# Substitutions in a minibinder against ribosomal protein bL25

The target is large ribosomal subunit protein bL25 from Similichlamydia.

Target sequence: MHIQKRSLRGKGFLKGLRLAGRIPAVLHDPAGSSEAISVDKKELARLFALYRGRVASVRFVLIDQEGNRSSSLVKEIQHSFVDYEILHLDFCLLELSRRVSVNVPIFLRGGEECVGLKQGGVLRQVIRRLRVKCLPDDIPSCFELDISGLQMKKSMRLSSLAIPENVMPLTDLDQVVVVVAKR

Starting binder sequence: QRDFTVTMRRQIVPVDGGRLQPTYIFIVNFNGQIEIYIYTGDAANEEEVERRAEEIRREIIREVRAR

The two are predicted to dock like this:
């Protein structure tokens, strides 16, 4: 009986889920336990398209049949190298008093006014996300970096980001985020 | 507080054993912050699940207005 259940959960079961339009996922508890779940493929793709680059910072609230709410984040997304489809998701349950590590996207602002680009430079963003540690309620949706004054052959570093005091960066702030290079 | 939207979507999802399970997805956009609520009901009583989902929708709206 238990052996039969384990064999039905192998590659064939997961392939059947995906053929039915479901993406297998795991919900991880901070205490170390996990629960196997599935997510609708069409709805996930729609959300990803709407919130591209920010899905990892979007809070998901799971409501069970008793009305209990569990807040979570998407911890990892596994993609197919062939067709870019999502193969698997990892969710992480949140505890409001426990700090979590998350990758926050960095968006550039002021590119149309950017001095170096107007002079014919080429913009190259080297770092697209900053890994931070903070409480769930303190997670920024993104960081914005104003590049309007960025000159030819100049760069901006992570230290130029406005990082709130309640957010701890986990990467050396001396690293280069963006550069304007000569053609 | 000022600008928000709450959108509810209903999906019926097959689960283990071939049962169909209603799932309600609530997308909250409050001042550009996105929260996604997912309520999965028991297929045994679809009318009760729909009623619970509507109650949840009203609860979410009330909570967001109080922010």
């Amino acid at each position: 009986m238990h052996i039969q259940k384990r064999s039905l959960r192998g590659k064939g079961f997961l392939k059947g889920l995906r053929l039915a339009g479901r993406i297998p996922a795991v919900l991880h508890d901070p205490a170390g336990s996990s629960e196997a779940i599935s997510v609708d493929k069409k709805e996930l793709a729609r959300l990803f398209a709407l919130y591209r680059g920010r899905v990892a910072s979007v809070r998901f609230v799971l409501i069970d049949q008793e009305g209990n709410r569990s807040s979570s984040l998407v911890k990892e997304i596994q993609h197919s190298f062939v067709d870019y489809e999502i193969l698997h998701l990892d969710f992480c349950l949140l505890e409001l008093s426990r700090r979590v590590s998350v990758n926050v996207p960095i968006f550039l602002r002021g590119g149309e006014e950017c001095v170096g680009l107007k002079q014919g430079g080429v913009l190259r963003q080297v770092i697209r996300r900053l890994r931070v540690k903070c409480l769930p309620d303190d997670i920024p949706s993104c960081f914005e970096l104003d590049i309007s004054g960025l000159q030819m052959k100049k760069s901006m570093r992570l230290s130029s980001l406005a990082i709130p005091e309640n957010v701890m960066p986990l990467t050396d702030l001396d690293q280069v985020v963006v550069v304007v290079a000569k053609r | 507080q000022r600008d928000f939207t709450v959108t509810m979507r209903r999906q019926i999802v097959p689960v283990d054993g071939g049962r169909l399970q209603p799932t309600y997805i609530f997308i909250v956009n409050f001042n550009g912050q996105i929260e996604i609520y997912i309520y999965t009901g028991d297929a045994a009583n679809e009318e009760e699940v729909e009623r619970r989902a509507e109650e949840i929708r009203r609860e979410i709206i009330r909570e967001v207005r109080a922010r």

All structures and binding effects described here are predicted by computation, and none has been measured.

## 1. Y37F and E63H

With Y37F and E63H, the modelled interaction gets much weaker. In the starting design, binder Y37 on the third strand lies against target V61 and I63, while E63 on the binder's helix forms a salt bridge with target R69. The variant cannot be placed reliably on the target. Losing the tyrosine hydroxyl, the negative charge or both could be responsible. The starting design remains the template for the next variant.

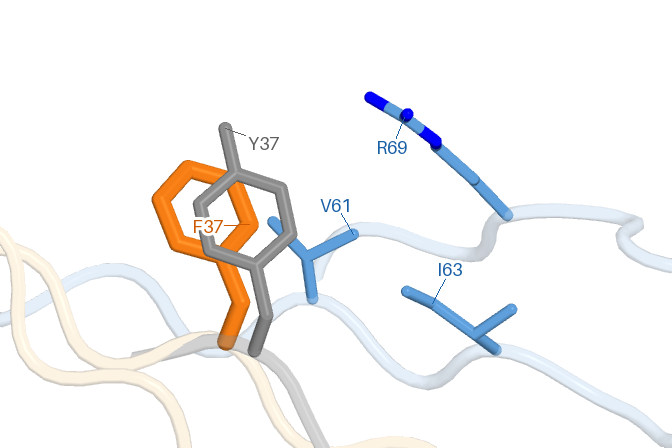
Y37F laid onto the template's pose near target V61, I63 and R69, with the old side chain gray, the new one orange and target residues blue. These views use one predicted model apiece and draw its polar contacts as dashes; the text follows the consensus of the predictions, so the two can differ.

## 2. R9K and Y39R

Combining R9K with Y39R makes the modelled interaction much weaker. Binder R9, on the first strand, touches target R46 despite their like charges, and Y39, on the third, rests against target I63. No dependable binding geometry emerges for the variant. Lysine preserves the charge at position 9, so replacing an aromatic ring with a charged group beside I63 looks the harsher change, although the effects are not separated. The template is unchanged.

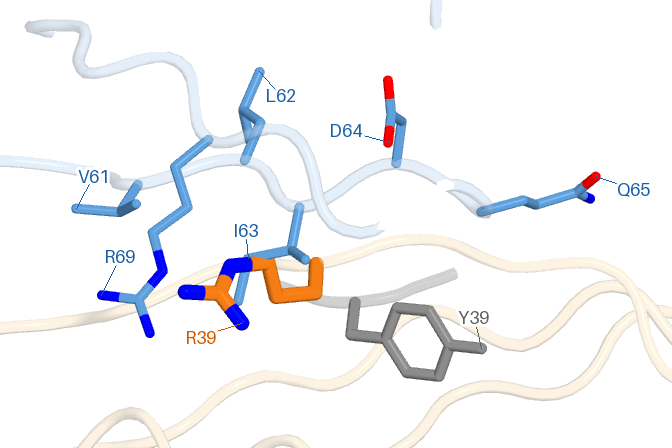
Y39R laid onto the template's pose, beside target V61 to Q65 and R69.

## 3. Q11R and Q33R

Q11R and Q33R together give a stronger modelled interaction. On the binder's first strand, Q11 only grazes target D40 and E43, whereas R11 forms a salt bridge with E43. On the third strand, Q33 has no persistent partner, but R33 hydrogen-bonds to the backbone of target D137 and I139, although it comes close to the like-charged target R59.

Elsewhere, binder V15, T23 and I25 gain contacts with target Q4, H2 and M1, respectively. Arginine's reach and hydrogen-bond donors could help at either site, and both substitutions enter the template.

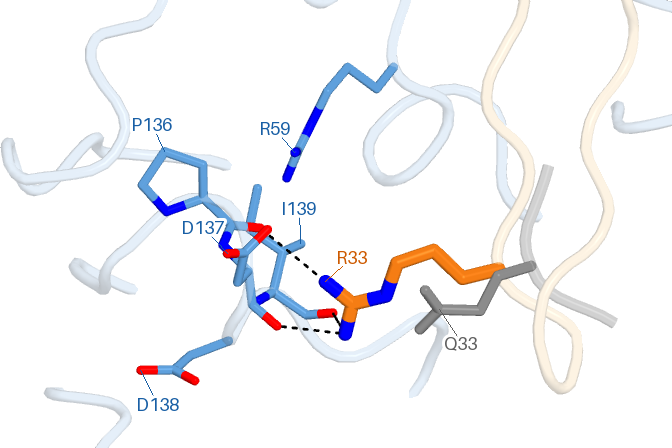
Q33R with target R59 and P136 to I139.

## 4. T23V

T23V leaves the modelled interaction about the same. Threonine and valine at this second-strand position both contact target H2, while binder I25 loses its contact with target M1. The two side chains are similar in shape, which suggests that the hydroxyl contributes little here. The template keeps T23.

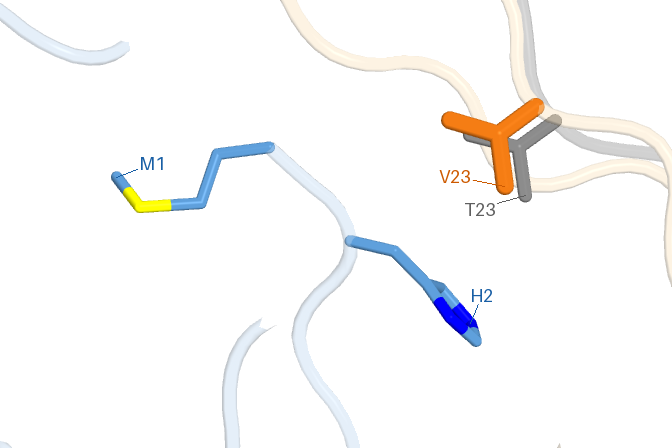
T23V beside target M1 and H2.

## 5. I25T

The I25T substitution strengthens the modelled interaction. Binder I25, on the second strand, sits against target M1 and E43, while the smaller threonine only brushes E43. Binder I36 gains a contact with target Y51, and binder V15 loses its contact with target Q4. A small polar residue may be a better neighbour for the glutamate, or may let the sheet settle toward Y51. T25 is carried forward.

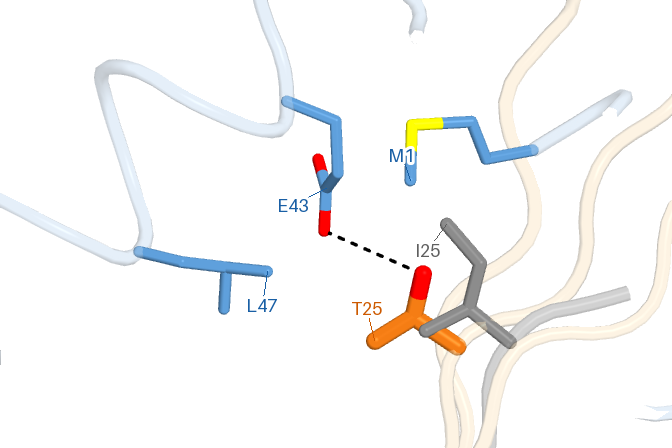
I25T among target M1, E43 and L47.

## 6. T23R and I34V

When T23R is paired with I34V, the modelled interaction gets weaker. Binder T23 contacts target M1 in the current template, and R23 contacts H2 instead. On the third strand, V34 retains the isoleucine's contacts with target Y51 and V58 and its backbone hydrogen bond to target R59.

The losses lie nearby: binder I36 leaves target Y51, binder T40 leaves target H2, and binder R33 gives up its bond to target I139 while approaching D137 and R59. Either substitution could be shifting the sheet, and neither is kept.

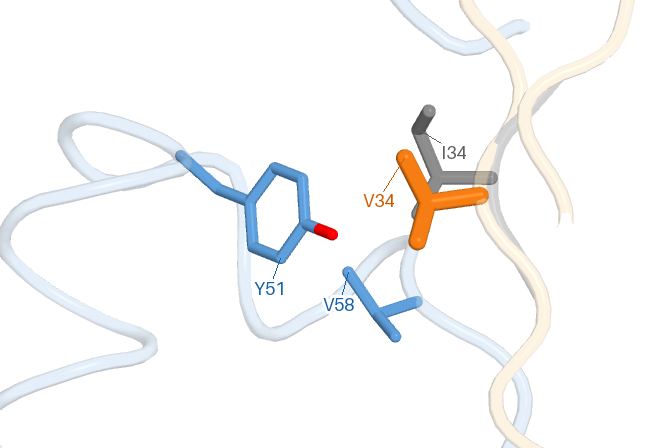
I34V next to target Y51 and V58.

## 7. I34L and Y37A

The variant carrying I34L and Y37A has a much weaker modelled interaction. Binder L34 keeps the same partners as isoleucine. A37 still touches target V61 but no longer reaches I63, and binder I36 loses target Y51. Removing the ring that covers the V61 and I63 surface is the likelier cause, though leucine's different branching may contribute. The template stays as it is.

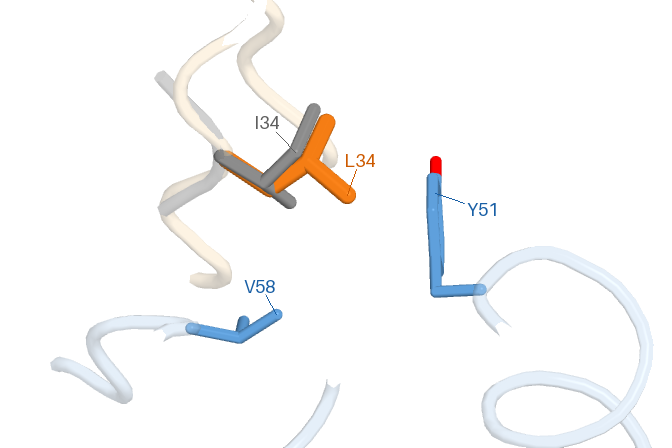
I34L next to target Y51 and V58.

## 8. I36H

I36H alone greatly weakens the modelled interaction. Binder I36 lies in the middle of the third strand, with its side chain among target L47, Y51, V58 and F60 and its backbone hydrogen-bonded to that of target R59 and V61. With histidine, the binder's placement becomes uncertain. A flat, polar imidazole probably fits this hydrophobic pocket poorly and may disturb the strand pairing too. I36 stays.

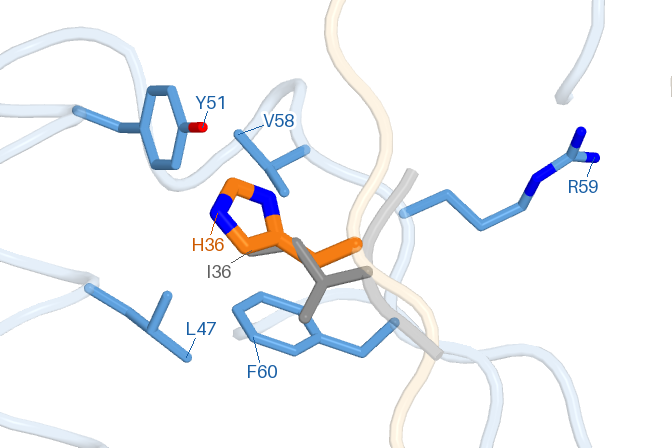
I36H laid onto the template's pose, among target L47, Y51, V58, R59 and F60.

## 9. Y39F and T40S

After Y39F and T40S, the modelled interaction is essentially unchanged. Binder F39 keeps the contact with target I63 and adds D64. Next along the third strand, T40 lies against target H2, whereas S40 only skims H2 and Q65. Binder R33 loses its bond to target I139, and binder I36 its contact with target Y51. The ring at position 39 appears sufficient without its hydroxyl, though the substitutions could be offsetting each other. Neither is adopted.

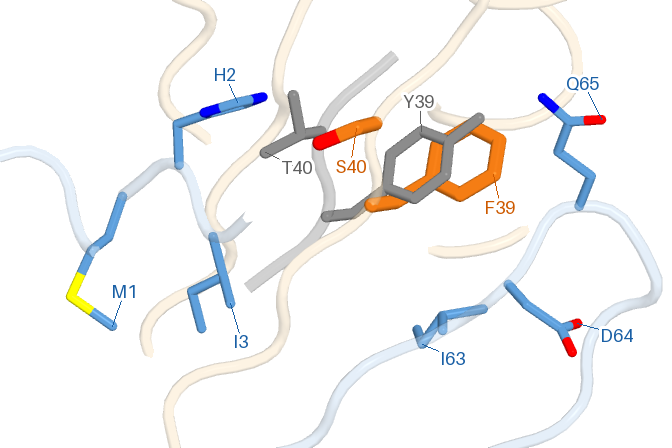
Y39F and T40S with target M1 to I3 and I63 to Q65.

## 10. E63M

With E63M, the modelled interaction becomes much weaker. The glutamate on the binder's helix forms a salt bridge with target R69, which the uncharged methionine hardly contacts. Binder I38 also loses target L62, and binder R33 moves near target R59. The result points to the charge pair as an important support for the helix, and suggests that E63H contributes to the first variant's outcome. The template retains E63.

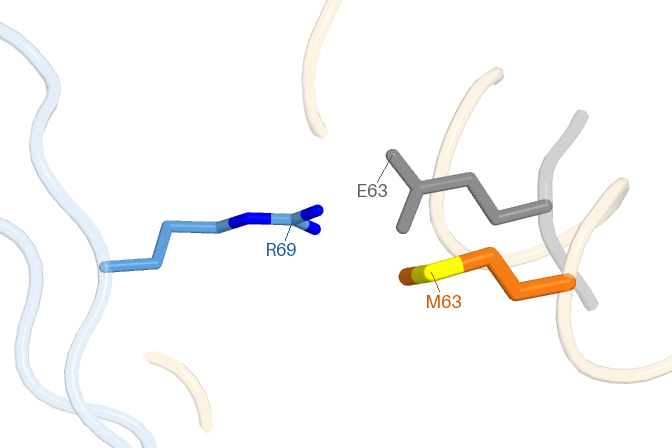
E63M opposite target R69.

## 11. R11N

R11N makes no appreciable difference to the modelled interaction. In the template, binder R11 forms salt bridges with target D40 and E43 but also sits near the positive target R46. Asparagine gives up both the attraction and the repulsion, keeping only a marginal contact with E43. Binder R33 meanwhile shifts its hydrogen bond from the backbone of target I139 to that of P136.

The R11 salt bridges therefore seem to bring little net benefit. This hints that Q33R matters more in the third variant, without establishing it. R11 remains in the template.

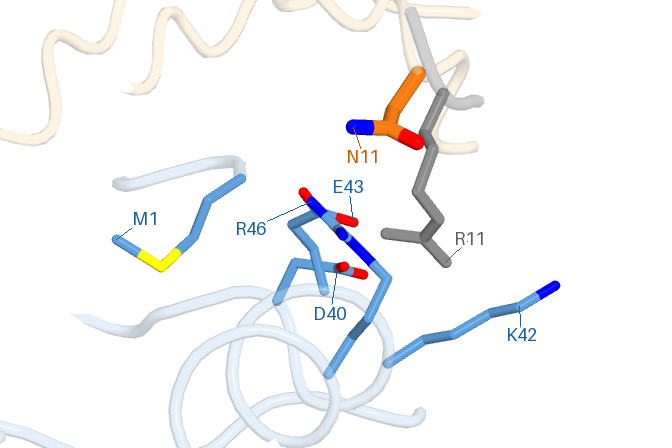
R11N near target M1, D40, K42, E43 and R46.

## 12. I34A and Y39R

Introducing I34A and Y39R leaves the modelled interaction much weaker. The template's I34 contacts target Y51 and V58, and its Y39 contacts target I63, but the variant has no trustworthy docked structure to compare. Alanine removes hydrophobic surface, and arginine brings charge beside a nonpolar residue. Both variants containing Y39R fare badly, which casts suspicion on it, but it is never tested alone. Both substitutions are dropped.

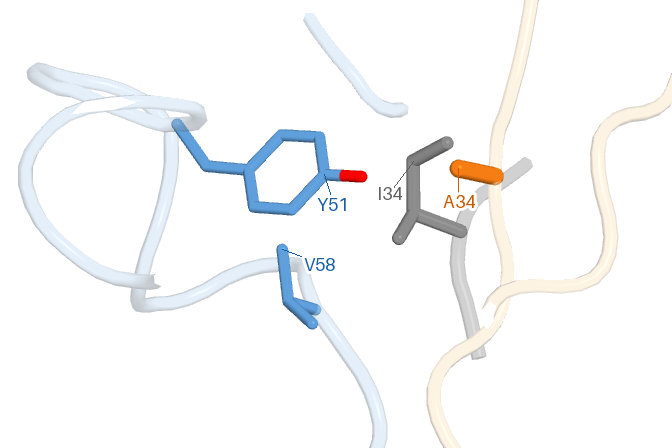
I34A laid onto the template's pose, beside target Y51 and V58.

## 13. D16K

The modelled interaction with D16K is about as strong as the template's. Binder D16, on the first strand, makes only glancing contact with target Q4, and lysine finds no lasting partner. Binder R33 loses its bond to target I139 and approaches target R59. Position 16 is probably too peripheral for a charge reversal to matter, and D16 is retained.

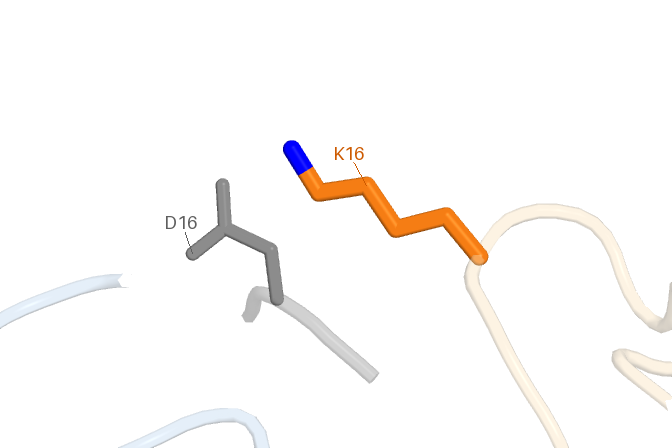
D16K with the old binder laid onto the new pose and no target residue near enough to draw.

## 14. R11D

R11D weakens the modelled interaction. The binder arginine's salt bridges with target D40 and E43 disappear, and the aspartate places its carboxylate close to E43. Since neutral asparagine loses the same bridges at no clear cost, charge repulsion is the more plausible explanation. The template keeps its arginine.

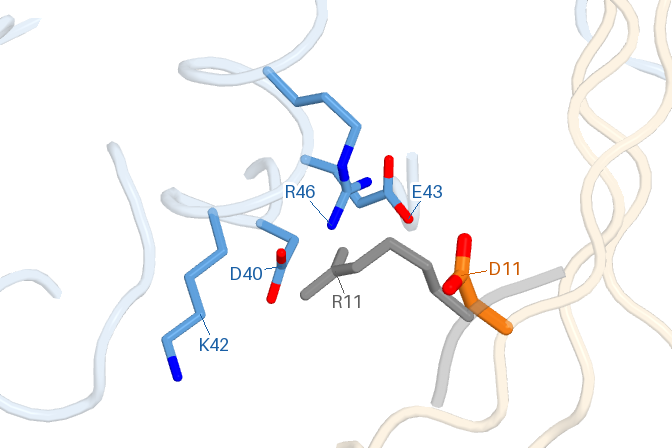
R11D facing target D40, K42, E43 and R46.

## 15. P14E

Under P14E, the modelled interaction holds roughly steady. Neither proline nor glutamate at this first-strand position makes sustained contact with the target, so the added charge and backbone freedom apparently have little bearing on the interface. The substitution is not carried forward.

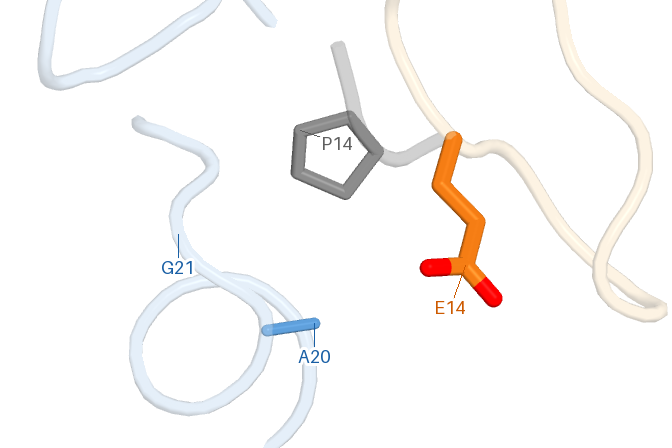
P14E with target A20 and G21.

## 16. I34P

I34P makes the modelled interaction stronger. Proline keeps the binder's contacts with target Y51 and V58 but lacks an amide hydrogen, and the backbone hydrogen bond from position 34 to target R59 is lost. Binder T25 closes in on target E43, and binder E63 on target R69, while binder I38 and I56 lose side-chain contacts with target L62 and I63, respectively.

These exchanges do not clearly explain the gain. One possibility is that the ring holds the start of the third strand in a suitable conformation while still offering a nonpolar surface. P34 joins the template.

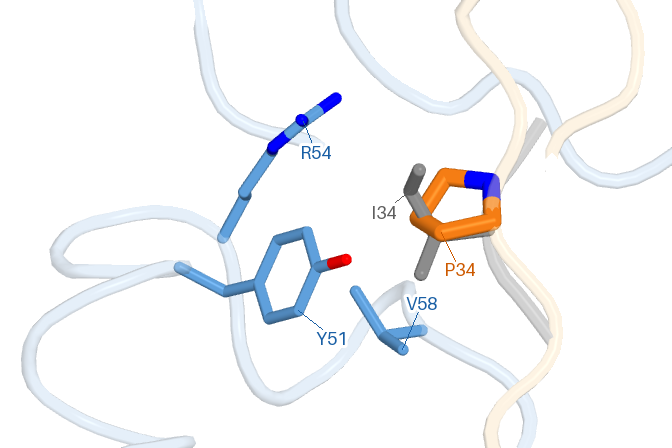
I34P among target Y51, R54 and V58.

## The final design

The best design carries Q11R, I25T, Q33R and I34P. Its modelled interaction is much stronger than that of the starting design, and its interface is predicted with confidence.

Final binder sequence: QRDFTVTMRRRIVPVDGGRLQPTYTFIVNFNGRPEIYIYTGDAANEEEVERRAEEIRREIIREVRAR

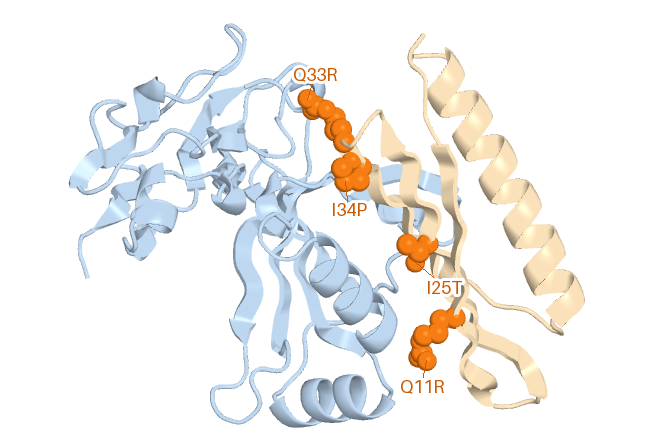
The whole final complex, with the target pale blue, the binder pale orange and the side chains that differ from the start as orange spheres.

## What this target wants from a binder

The predictions favor a binder strand that extends the target's sheet, with binder I36 and I38 pairing with the backbone of target R59, V61 and I63. Position 36 calls for a hydrophobic side chain to fit among target L47, Y51, V58 and F60. Aromatic rings at binder positions 37 and 39 appear to suit the surface formed by target V61 and I63. Proline is preferred over isoleucine at binder position 34, where valine, leucine and alanine are tested only alongside other substitutions.

Around this core, the models favor glutamate at binder position 63 to pair with target R69, and a small polar residue at 25, where threonine hydrogen-bonds to target E43 in the final complex. Arginine at binder position 33 reaches the target backbone around D137 and probably helps, though its effect is not isolated. Binder position 11 accepts arginine or neutral asparagine, and positions 14 and 16 tolerate the charge changes tried.

The clearest things to avoid in the binder, by these predictions, are histidine at 36, loss of the negative charge at 63 and an acidic residue at 11. Paired substitutions also argue, less directly, against trimming position 37 to alanine or placing arginine at 39.